Designing a minibinder against a HAD family phosphatase

The target is a HAD family phosphatase from Bacteroidales, and the binder is a minibinder of 92 residues.

Target sequence: MESIKNIIFDLGGVVIDLDRSRAVKALSDLGITDAARLLGEYEQKGPFLKLETGEITTSQLFDTLMPMCRPGTSATDIRDAFEKFLVDLPAERLATIRELRERGFRVFVLSNTNPLMYNHWIEEKFRQEGATVNDYFDGIVVSFQERTCKPDLQIFLNLIKRYGLVPSQTIMLDDSEANCKAAMSVGLNARQIKKEGNDSFKSVCEYLLEKGPAK
Starting design: DDDDDDDRPLFIILDGNLRRFTADNDAEIEHEQEDGIVRVVIEAGGREFRFRFDEEQFIEFLEIVVQYFQNPDDSLDDLLDRIEDRFGIDLD

A model of the two together, with the target as the first chain:
């Protein structure tokens, strides 16, 4: 088994705490009664999926959703409701990511996300220490910029090639079983992250810190 | 045997192996990695092609495969030609 030099982080469910039911409720309260079907734990559908893959813009998402909403609903209302999906980015996790880099790991993001959340809630949370999202990672690959998403093999190949990763020396931390399997199919190591226990963000990162980066 | 009109290839990953399932069902790609060497087998049209790649070559190979699946007009010969060109090999 190869030692690890590179760590790929998923954001939602790994670095960022999620609560799908908050978003479903908030969107439903605005009149988007199909929200439970459109927003899954790991898979989005319809206009949310199209936003996630870059097929539509944030403005086009609002144009699609606004007619479903109660009169007087603003684009900001829709954004805030959708962002209820995002609970918190604990400062402890940012500190852990910094420590992994200081120990000599290269760290990357591979995330299915959308420009609405990424450029607003997510960007703000990464700034909580006075830094930027780009200050924490050696590289960032997001689905809406790549025009494809996990578990499509193309997005893994994009990340590997762009940053010259050696797959056998790289581990992906992701809370989706399907994404972990796809990562392994291209030669990456993968660990499915759980909320607690030995497969939690904390436990897995402590293990990686204990082992240290491959030389 | 016959393709259904407008069917798209499906990538299914089973136990770390890449498999193609299409209406034509005439190509299957399997791989196994050991000691930094990836062994790839393509079975299609009653023919079998075997490759040995290092990890970098395997990533290049997968780029070719993804392009093949994304272009439904491409033939098996188109796939094999790209492999020959990229890796400097003769599959004849």
């Amino acid at each position: 088994m190869e030692s690890i030099k590179n760590i790929i982080f998923d954001l939602g469910g790994v670095v960022i705490d999620l609560d799908r039911s908050r978003a479903v409720k908030a969107l439903s309260d605005l009149g988007i009664t199909d929200a439970a079907r459109l927003l899954g734990e790991y898979e989005q559908k319809g206009p949310f999926l199209k936003l996630e893959t870059g097929e539509i813009t944030t403005s086009q998402l609002f144009d699609t959703l606004m007619p479903m909403c109660r009169p007087g609903t603003s684009a900001t209302d829709i954004r805030d409701a959708f962002e209820k999906f995002l609970v918190d980015l604990p400062a402890e996790r940012l500190a852990t990511i910094r420590e992994l880099r200081e120990r000599g790991f290269r760290v990357f993001v591979l995330s299915n996300t959308n420009p609405l959340m990424y450029n607003h809630w997510i960007e703000e949370k990464f700034r909580q220490e006075g830094a930027t999202v780009n200050d924490y990672f050696d590289g960032i690959v997001v689905s809406f910029q790549e025009r494809t998403c996990k578990p499509d093999l193309q997005i893994f190949l994009n990340l590997i090639k762009r940053y010259g990763l050696v797959p056998s020396q790289t581990i992906m931390l992701d809370d989706s079983e399907a994404n972990c399997k796809a990562a392994m199919s291209v030669g990456l190591n993968a660990r499915q992250i759980k909320k607690e226990g030995n497969d939690s963000f904390k436990s897995v990162c402590e293990y990686l810190l204990e082992k240290g980066p491959a030389k | 045997d016959d393709d259904d009109d407008d069917d798209r290839p499906l990538f299914i990953i089973l136990d770390g192996n890449l498999r193609r399932f299409t209406a034509d069902n005439d190509a299957e790609i399997e791989h196994e990695q050991e000691d930094g060497i990836v062994r790839v087998v393509i079975e299609a049209g009653g023919r079998e092609f075997r490759f040995r790649f290092d990890e970098e070559q395997f990533i290049e190979f997968l780029e070719i495969v993804v392009q093949y699946f994304q272009n439904p007009d491409d033939s098996l010969d188109d796939l094999l030609d790209r492999i020959e060109d990229r890796f400097g090999i003769d599959l004849d």

All the structures here, and the direction of every change in binding, are computed predictions that no measurement has confirmed.

1. Problem: The starting design is the first incumbent. This design makes two edits to it, Q to E at position 33 and Q to N at position 70. Q33, on the binder's third strand, lightly touches the target's S168 and G187. Q70, on its first helix, just reaches the target's Q154. Does the double edit represent a predicted improvement in binding to the target?

Solution: No, a regression is predicted, and the incumbent stays. The model no longer settles on a trustworthy placement, so there are no new contacts to read. One possible factor is that N is shorter than Q and may not reach Q154 as well, but the two edits can't be separated.

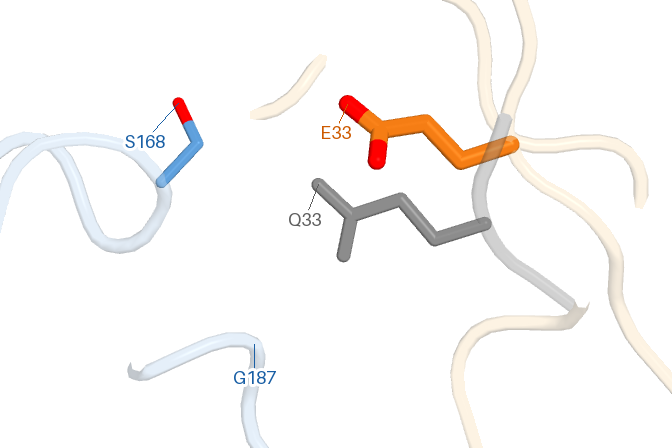
Close-up of Q33E, with the old side chain in gray, the new one in orange and the target's S168 and G187 in blue. These views use one predicted model apiece and draw its polar contacts as dashes; the text counts only contacts that most of the models share.

2. Problem: Three edits go into the incumbent: F to T at position 11, F to Y at position 58 and Q to K at position 70. F11, on the first strand, has no steady contact with the target. F58, on the first helix, rests against the target's V186, and Q70 grazes Q154. Would this set be a predicted gain or loss for binding to the target?

Solution: A gain is predicted, and this design becomes the incumbent. Y58 still covers V186 and now hydrogen-bonds to the backbone of the target's S185, while K70 hydrogen-bonds to Q154. The binder also shifts in its placement. Tyrosine probably helps by keeping phenylalanine's ring and adding a polar hydroxyl, though the credit is shared among three edits.

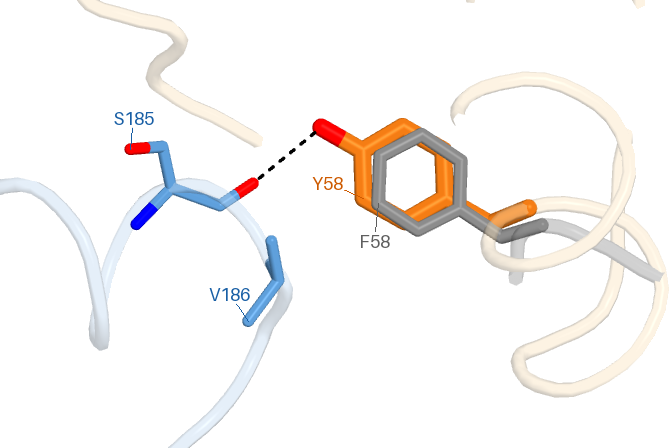
Close-up of F58Y with the target's S185 and V186.

3. Problem: Two edits on the first helix come next, I to S at position 59 and K to A at position 70. I59 lies against the target's L157, I160, K161 and P167, and K70 hydrogen-bonds to Q154. Is complex formation with the target predicted to be favoured or disfavoured by this pair?

Solution: Strongly disfavoured, by prediction, so the incumbent stays. No reliable placement remains. Serine is small and polar, so it likely gives up much of the greasy surface that isoleucine offers L157, I160 and P167. Losing the lysine may add to the damage.

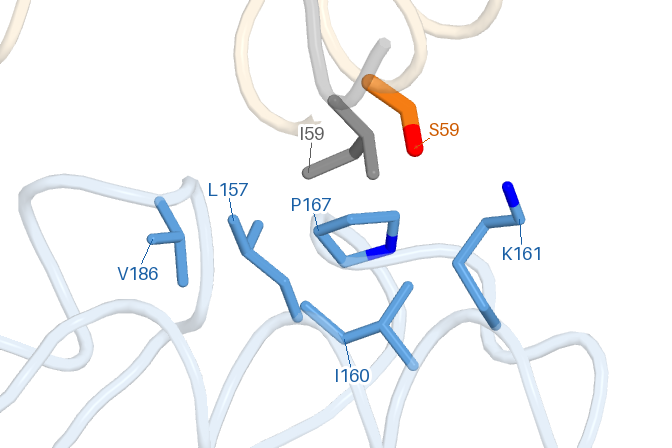
Close-up of I59S, laid onto the earlier design's pose, with the target's L157, I160, K161, P167 and V186.

4. Problem: The edits are A to I at position 27 and E to W at position 63. A27, on the third strand, has no steady contact with the target. E63, on the first helix, forms a salt bridge with the target's K161 and also sits against L157. Suppose both edits were present. Would this binder be predicted to become a poorer binder of the target?

Solution: No, a better one is predicted, and it takes over as the incumbent. W63 gives up the salt bridge but still covers L157 and K161. The placement shifts, bringing I13 against the target's K181 and A182, and L18 against L153. Tryptophan's large aromatic surface may make up for the lost charge pair, though I27 could also play a part without touching the target.

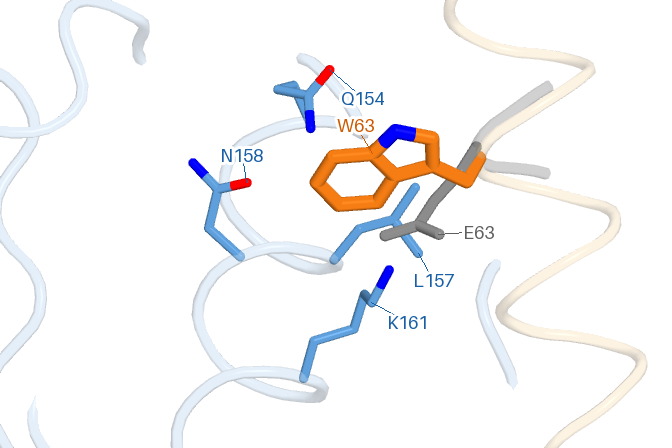
Close-up of E63W with the target's Q154, L157, N158 and K161.

5. Problem: This design changes I to V at position 13 and I to E at position 59. I13, on the first strand, lies against the target's K181 and A182. I59 still covers L157, I160, K161 and P167. Does the pair represent a predicted improvement in binding to the target?

Solution: No, a large regression is predicted, and the incumbent stays. The model finds no dependable placement. The likelier culprit is E59, which puts a charge among mostly greasy neighbours; K161 is close by, but evidently doesn't rescue it. The milder change at 13 isn't tested alone.

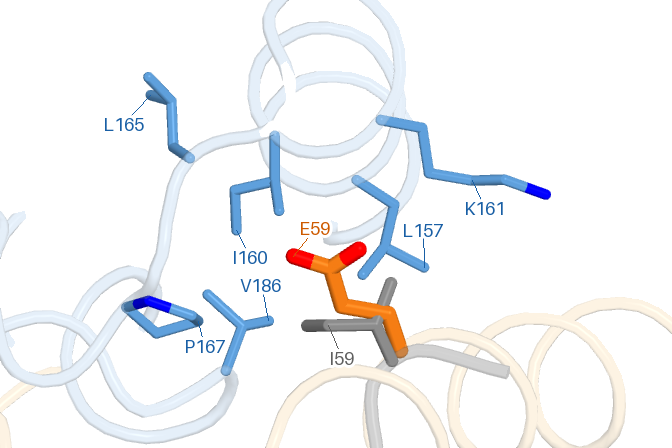
Close-up of I59E, laid onto the earlier design's pose, with the target's L157, I160, K161, L165, P167 and V186.

6. Problem: Three edits are combined: D to Y at position 15, G to P at position 16 and L to E at position 62. D15, in a loop, makes a salt bridge with the target's K181, and its neighbour G16 lightly touches K181 and S185. L62, on the first helix, rests against L157 and V186. Would these edits be a predicted gain or loss for binding to the target?

Solution: A heavy loss is predicted, and the incumbent stays. Again the binder has no settled placement. L62E probably hurts by setting a charged group against two greasy target residues, but the loop edits may matter as much.

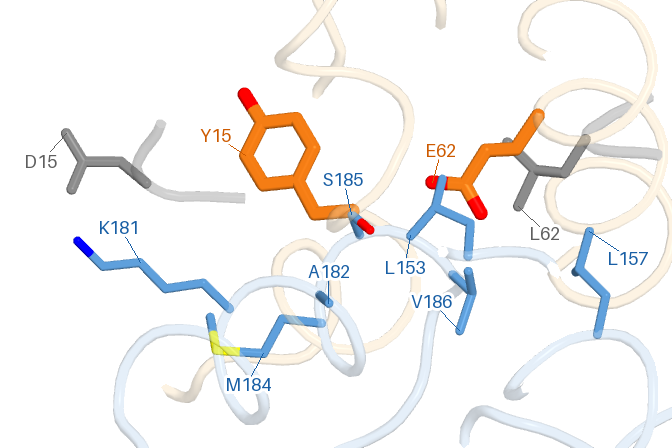
Close-up of L62E and D15Y, laid onto the earlier design's pose, with the target's L153, L157, K181, A182, M184, S185 and V186.

7. Problem: The edits are L to Q at position 18, I to V at position 59 and K to M at position 70. L18, on the second strand, sits against the target's L153. I59 covers L157, I160, K161 and P167. K70 now pairs its charge with D152 and hydrogen-bonds to Q154. Is complex formation predicted to be favoured or disfavoured by this trio?

Solution: Strongly disfavoured, by prediction, and the incumbent stays. No clear placement emerges. Methionine carries no charge, so it can't replace lysine's salt bridge with D152, which may be part of the cause. The trio doesn't show how much each edit contributes.

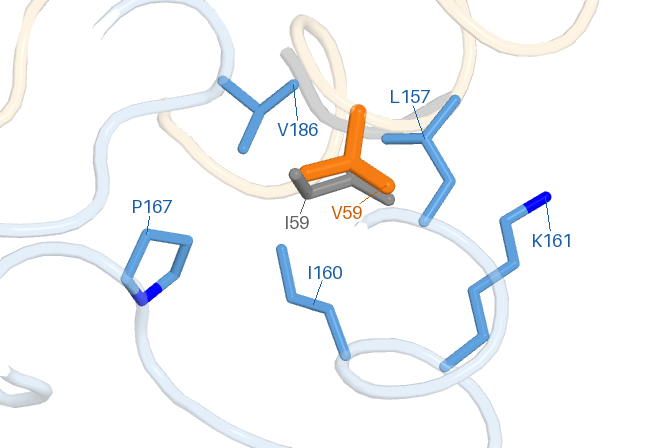
Close-up of I59V with the target's L157, I160, K161, P167 and V186.

8. Problem: This design changes I to E at position 13 and E to V at position 55. I13 lies against K181 and A182. E55, near the start of the first helix, hydrogen-bonds to the target's S168, including its backbone, and rests against P167 and S168. Suppose both edits were present. Would this binder be predicted to become a poorer binder of the target?

Solution: Yes, a much poorer one, and the incumbent stays. E13 has no steady contact, and V55 only brushes P167. The binder shifts: I12, L14 and R19 pick up contacts with S185 or M184, while L18, H31 and Y58 lose theirs with L153 or S185. A likely factor is that valine's side chain can't hydrogen-bond to S168.

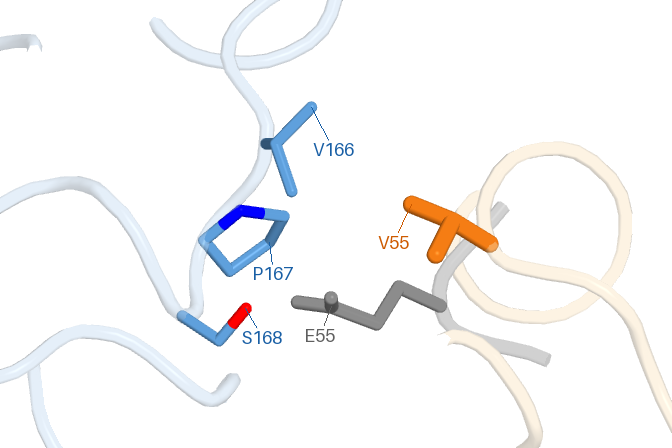
Close-up of E55V with the target's V166, P167 and S168.

9. Problem: Three edits are made: I to Y at position 13, Y to K at position 58 and Q to S at position 67. I13 covers K181 and A182. Y58 hydrogen-bonds to the backbone of S185 and lies against V186. Q67, also on the first helix, hydrogen-bonds to Q154. Does the set represent a predicted improvement in binding to the target?

Solution: No, a large regression is predicted, and the incumbent stays. The placement is not trustworthy. Lysine lacks the aromatic ring that Y58 lays against V186, which is one plausible reason among three edits.

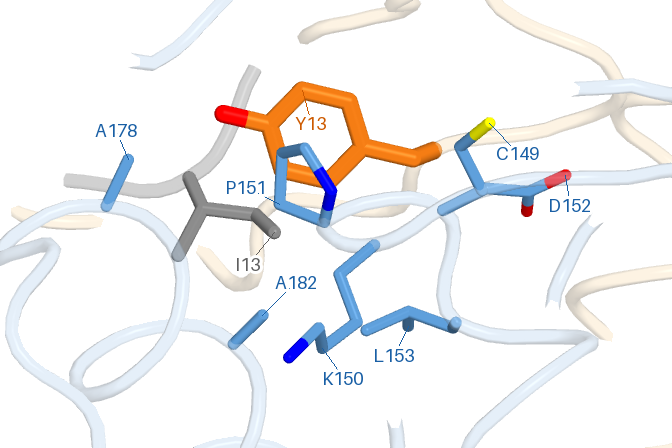
Close-up of I13Y, laid onto the earlier design's pose, with the target's C149, K150, P151, D152, L153, A178 and A182.

10. Problem: The edits are D to W at position 15, I to F at position 59 and L to T at position 62. D15 has its salt bridge with K181, I59 covers L157, I160, K161 and P167, and L62 rests against L157 and V186. Would this combination be a predicted gain or loss for binding to the target?

Solution: A heavy loss is predicted, and the incumbent stays. No firm placement is found. Threonine is smaller and more polar than leucine, so it probably covers L157 and V186 less well. Whether phenylalanine alone would be accepted at 59 remains open.

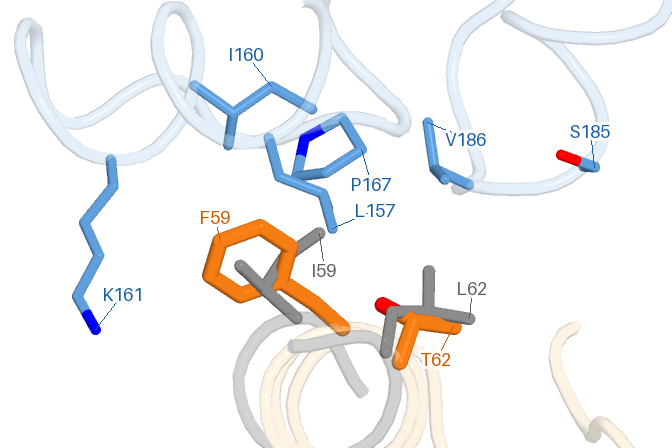
Close-up of I59F and L62T with the target's L157, I160, K161, P167, S185 and V186.

11. Problem: Two first-helix positions both become tyrosine, W to Y at position 63 and K to Y at position 70. W63 lies across L157 and K161. K70 has a salt bridge with D152 and a hydrogen bond to Q154. Is complex formation with the target predicted to be favoured or disfavoured by the pair?

Solution: Strongly disfavoured, by prediction, and the incumbent stays. Y63 keeps L157 and K161 and adds hydrogen bonds to N158 and to the backbone of L157 and N158, so its own contacts don't explain the result. Y70 only skims T148, D152 and Q154. The missing positive charge opposite D152 may be the greater cost. I13, I59 and V66 each lose a contact too.

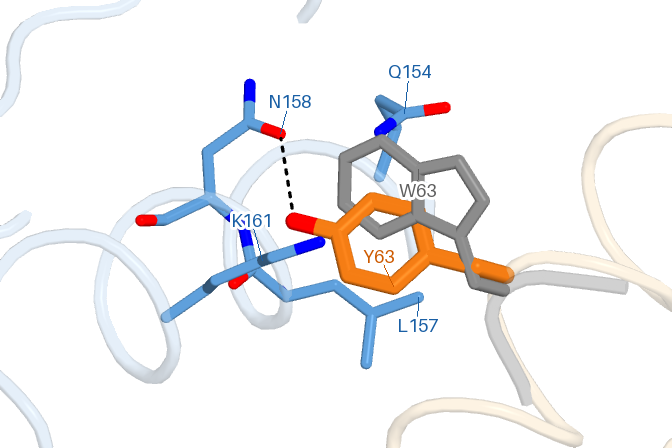
Close-up of W63Y with the target's Q154, L157, N158 and K161.

12. Problem: This design changes D to N at position 15 and V to S at position 66. D15 pairs with K181. V66, on the first helix, lies against the target's L153, Q154 and L157. Suppose both edits were present. Would this binder be predicted to become a poorer binder of the target?

Solution: Yes, a much poorer one, and the incumbent stays. N15 only lightly touches K181, and S66 trades its packing for a hydrogen bond to Q154. E55 also loses its packing against P167 and S168. Serine's small polar side chain probably can't replace valine's greasy cover, though the lost charge at 15 may contribute.

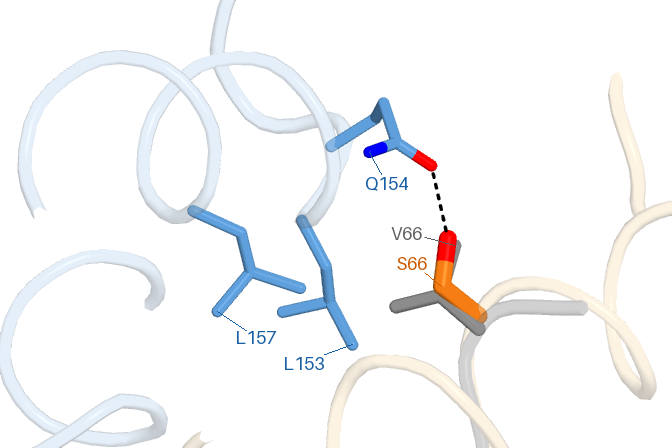
Close-up of V66S with the target's L153, Q154 and L157.

13. Problem: The edits are E to R at position 55 and V to E at position 66. E55 hydrogen-bonds to S168 and its backbone and rests against P167. V66 covers L153, Q154 and L157. Does this pair represent a predicted improvement in binding to the target?

Solution: No, a large regression is predicted, and the incumbent stays. The model gives no placement worth trusting. E66 probably brings an unwelcome charge to the greasy L153 and L157, while the effect of reversing the charge at 55 can't be separated from it.

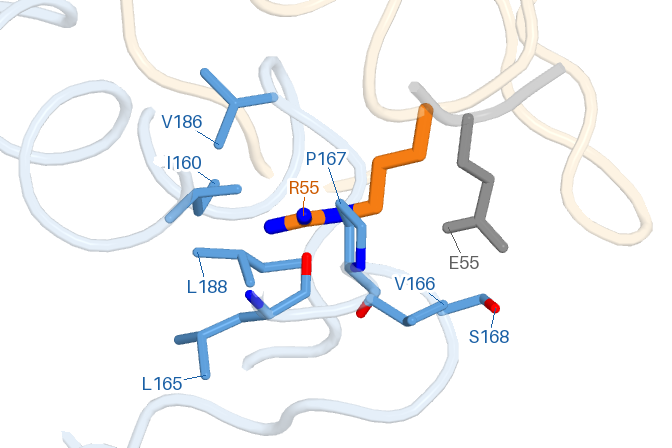
Close-up of E55R, laid onto the earlier design's pose, with the target's I160, L165, V166, P167, S168, V186 and L188.

14. Problem: Two greasy residues are exchanged for close relatives, L to I at position 18 and I to V at position 59. L18 sits against L153, and I59 covers L157, I160, K161 and P167. Would the pair be a predicted gain or loss for binding to the target?

Solution: A gain is predicted, and this design becomes the incumbent. I18 keeps L153 and adds S185, and K70 now rests against Q154. V59 holds only I160 and K161, so contacts at 59 don't explain the gain. Both new side chains stay greasy, which probably lets the interface survive the swaps. Valine at 59 also appears in design 7, so that failure need not be valine's doing.

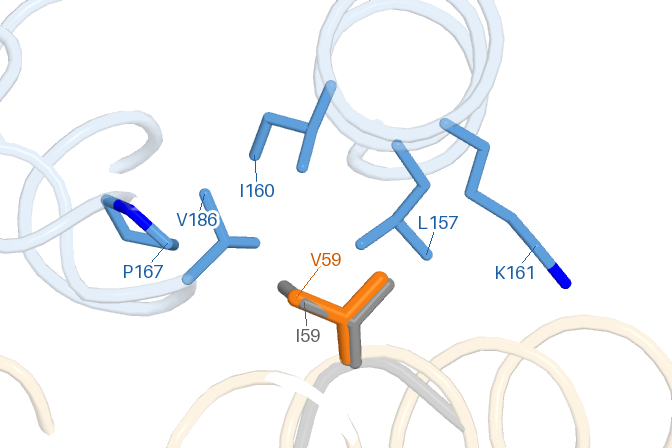
Close-up of I59V with the target's L157, I160, K161, P167 and V186.

15. Problem: The edits are H to F at position 31 and E to D at position 60. H31, on the third strand, hydrogen-bonds to the backbone of the target's M184 and rests against S185. E60, on the first helix, has no steady contact. Is complex formation with the target predicted to be favoured or disfavoured by the pair?

Solution: Neither; formation is predicted to be about the same, and the incumbent stays. F31 loses its hold on the target, while D60 forms a salt bridge with K161. As the binder shifts, I12 and L14 gain contacts, but I13 loses K181 and I18 loses L153 and S185. These gains and losses may roughly cancel.

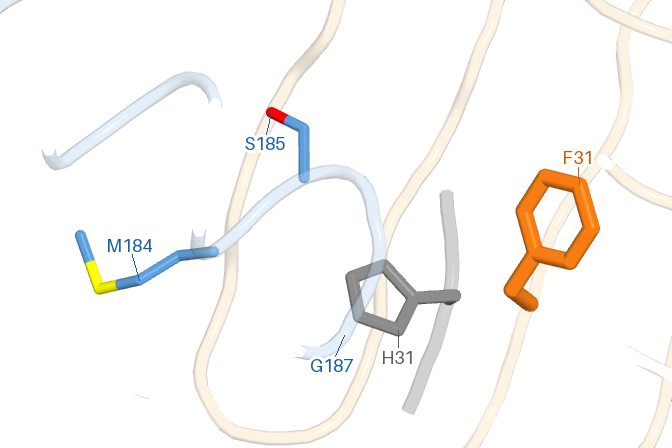
Close-up of H31F with the target's M184, S185 and G187.

The overall best is therefore design 14, predicted to bind far better than the starting design. It carries F11T, L18I, A27I, F58Y, I59V, E63W and Q70K.

Final design: DDDDDDDRPLTIILDGNIRRFTADNDIEIEHEQEDGIVRVVIEAGGREFRFRFDEEQYVEFLWIVVQYFKNPDDSLDDLLDRIEDRFGIDLD

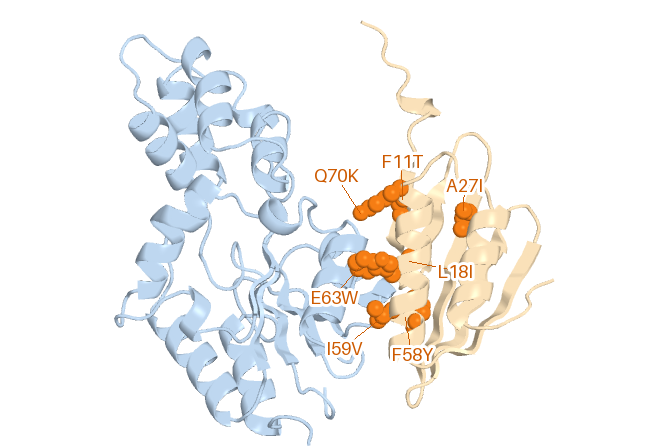
The whole final complex, with the target in pale blue, the binder in pale orange and the side chains that differ from the start as orange spheres.

What this target wants from a binder

The predictions favor a first helix with a greasy face and a few well-placed polar groups. Positions 59, 62 and 66 face L157 and its neighbours, and they suit aliphatic side chains: I or V at 59, L at 62, V at 66. Every design that puts a polar or charged residue at one of these positions is predicted to do far worse, though always alongside another edit.

At 58, tyrosine looks best, covering V186 and reaching the backbone of S185. At 63, tryptophan is favored over glutamate, while tyrosine is tested only together with K70Y. E55 is worth keeping for S168, and Q67 for Q154. Lysine is the favored choice at 70, since N, A, M and Y all appear in losing designs, although the final model shows it only resting against Q154.

On the strands, keep isoleucine at 13, beside K181 and A182, and an aliphatic residue at 18, against L153. D15 is best left alone, as its replacements all sit in losing designs. H31 seems more negotiable. Above all, avoid placing charge against the greasy patch around L153, L157 and V186, and treat each single-position lesson as tentative, because no edit is tested alone.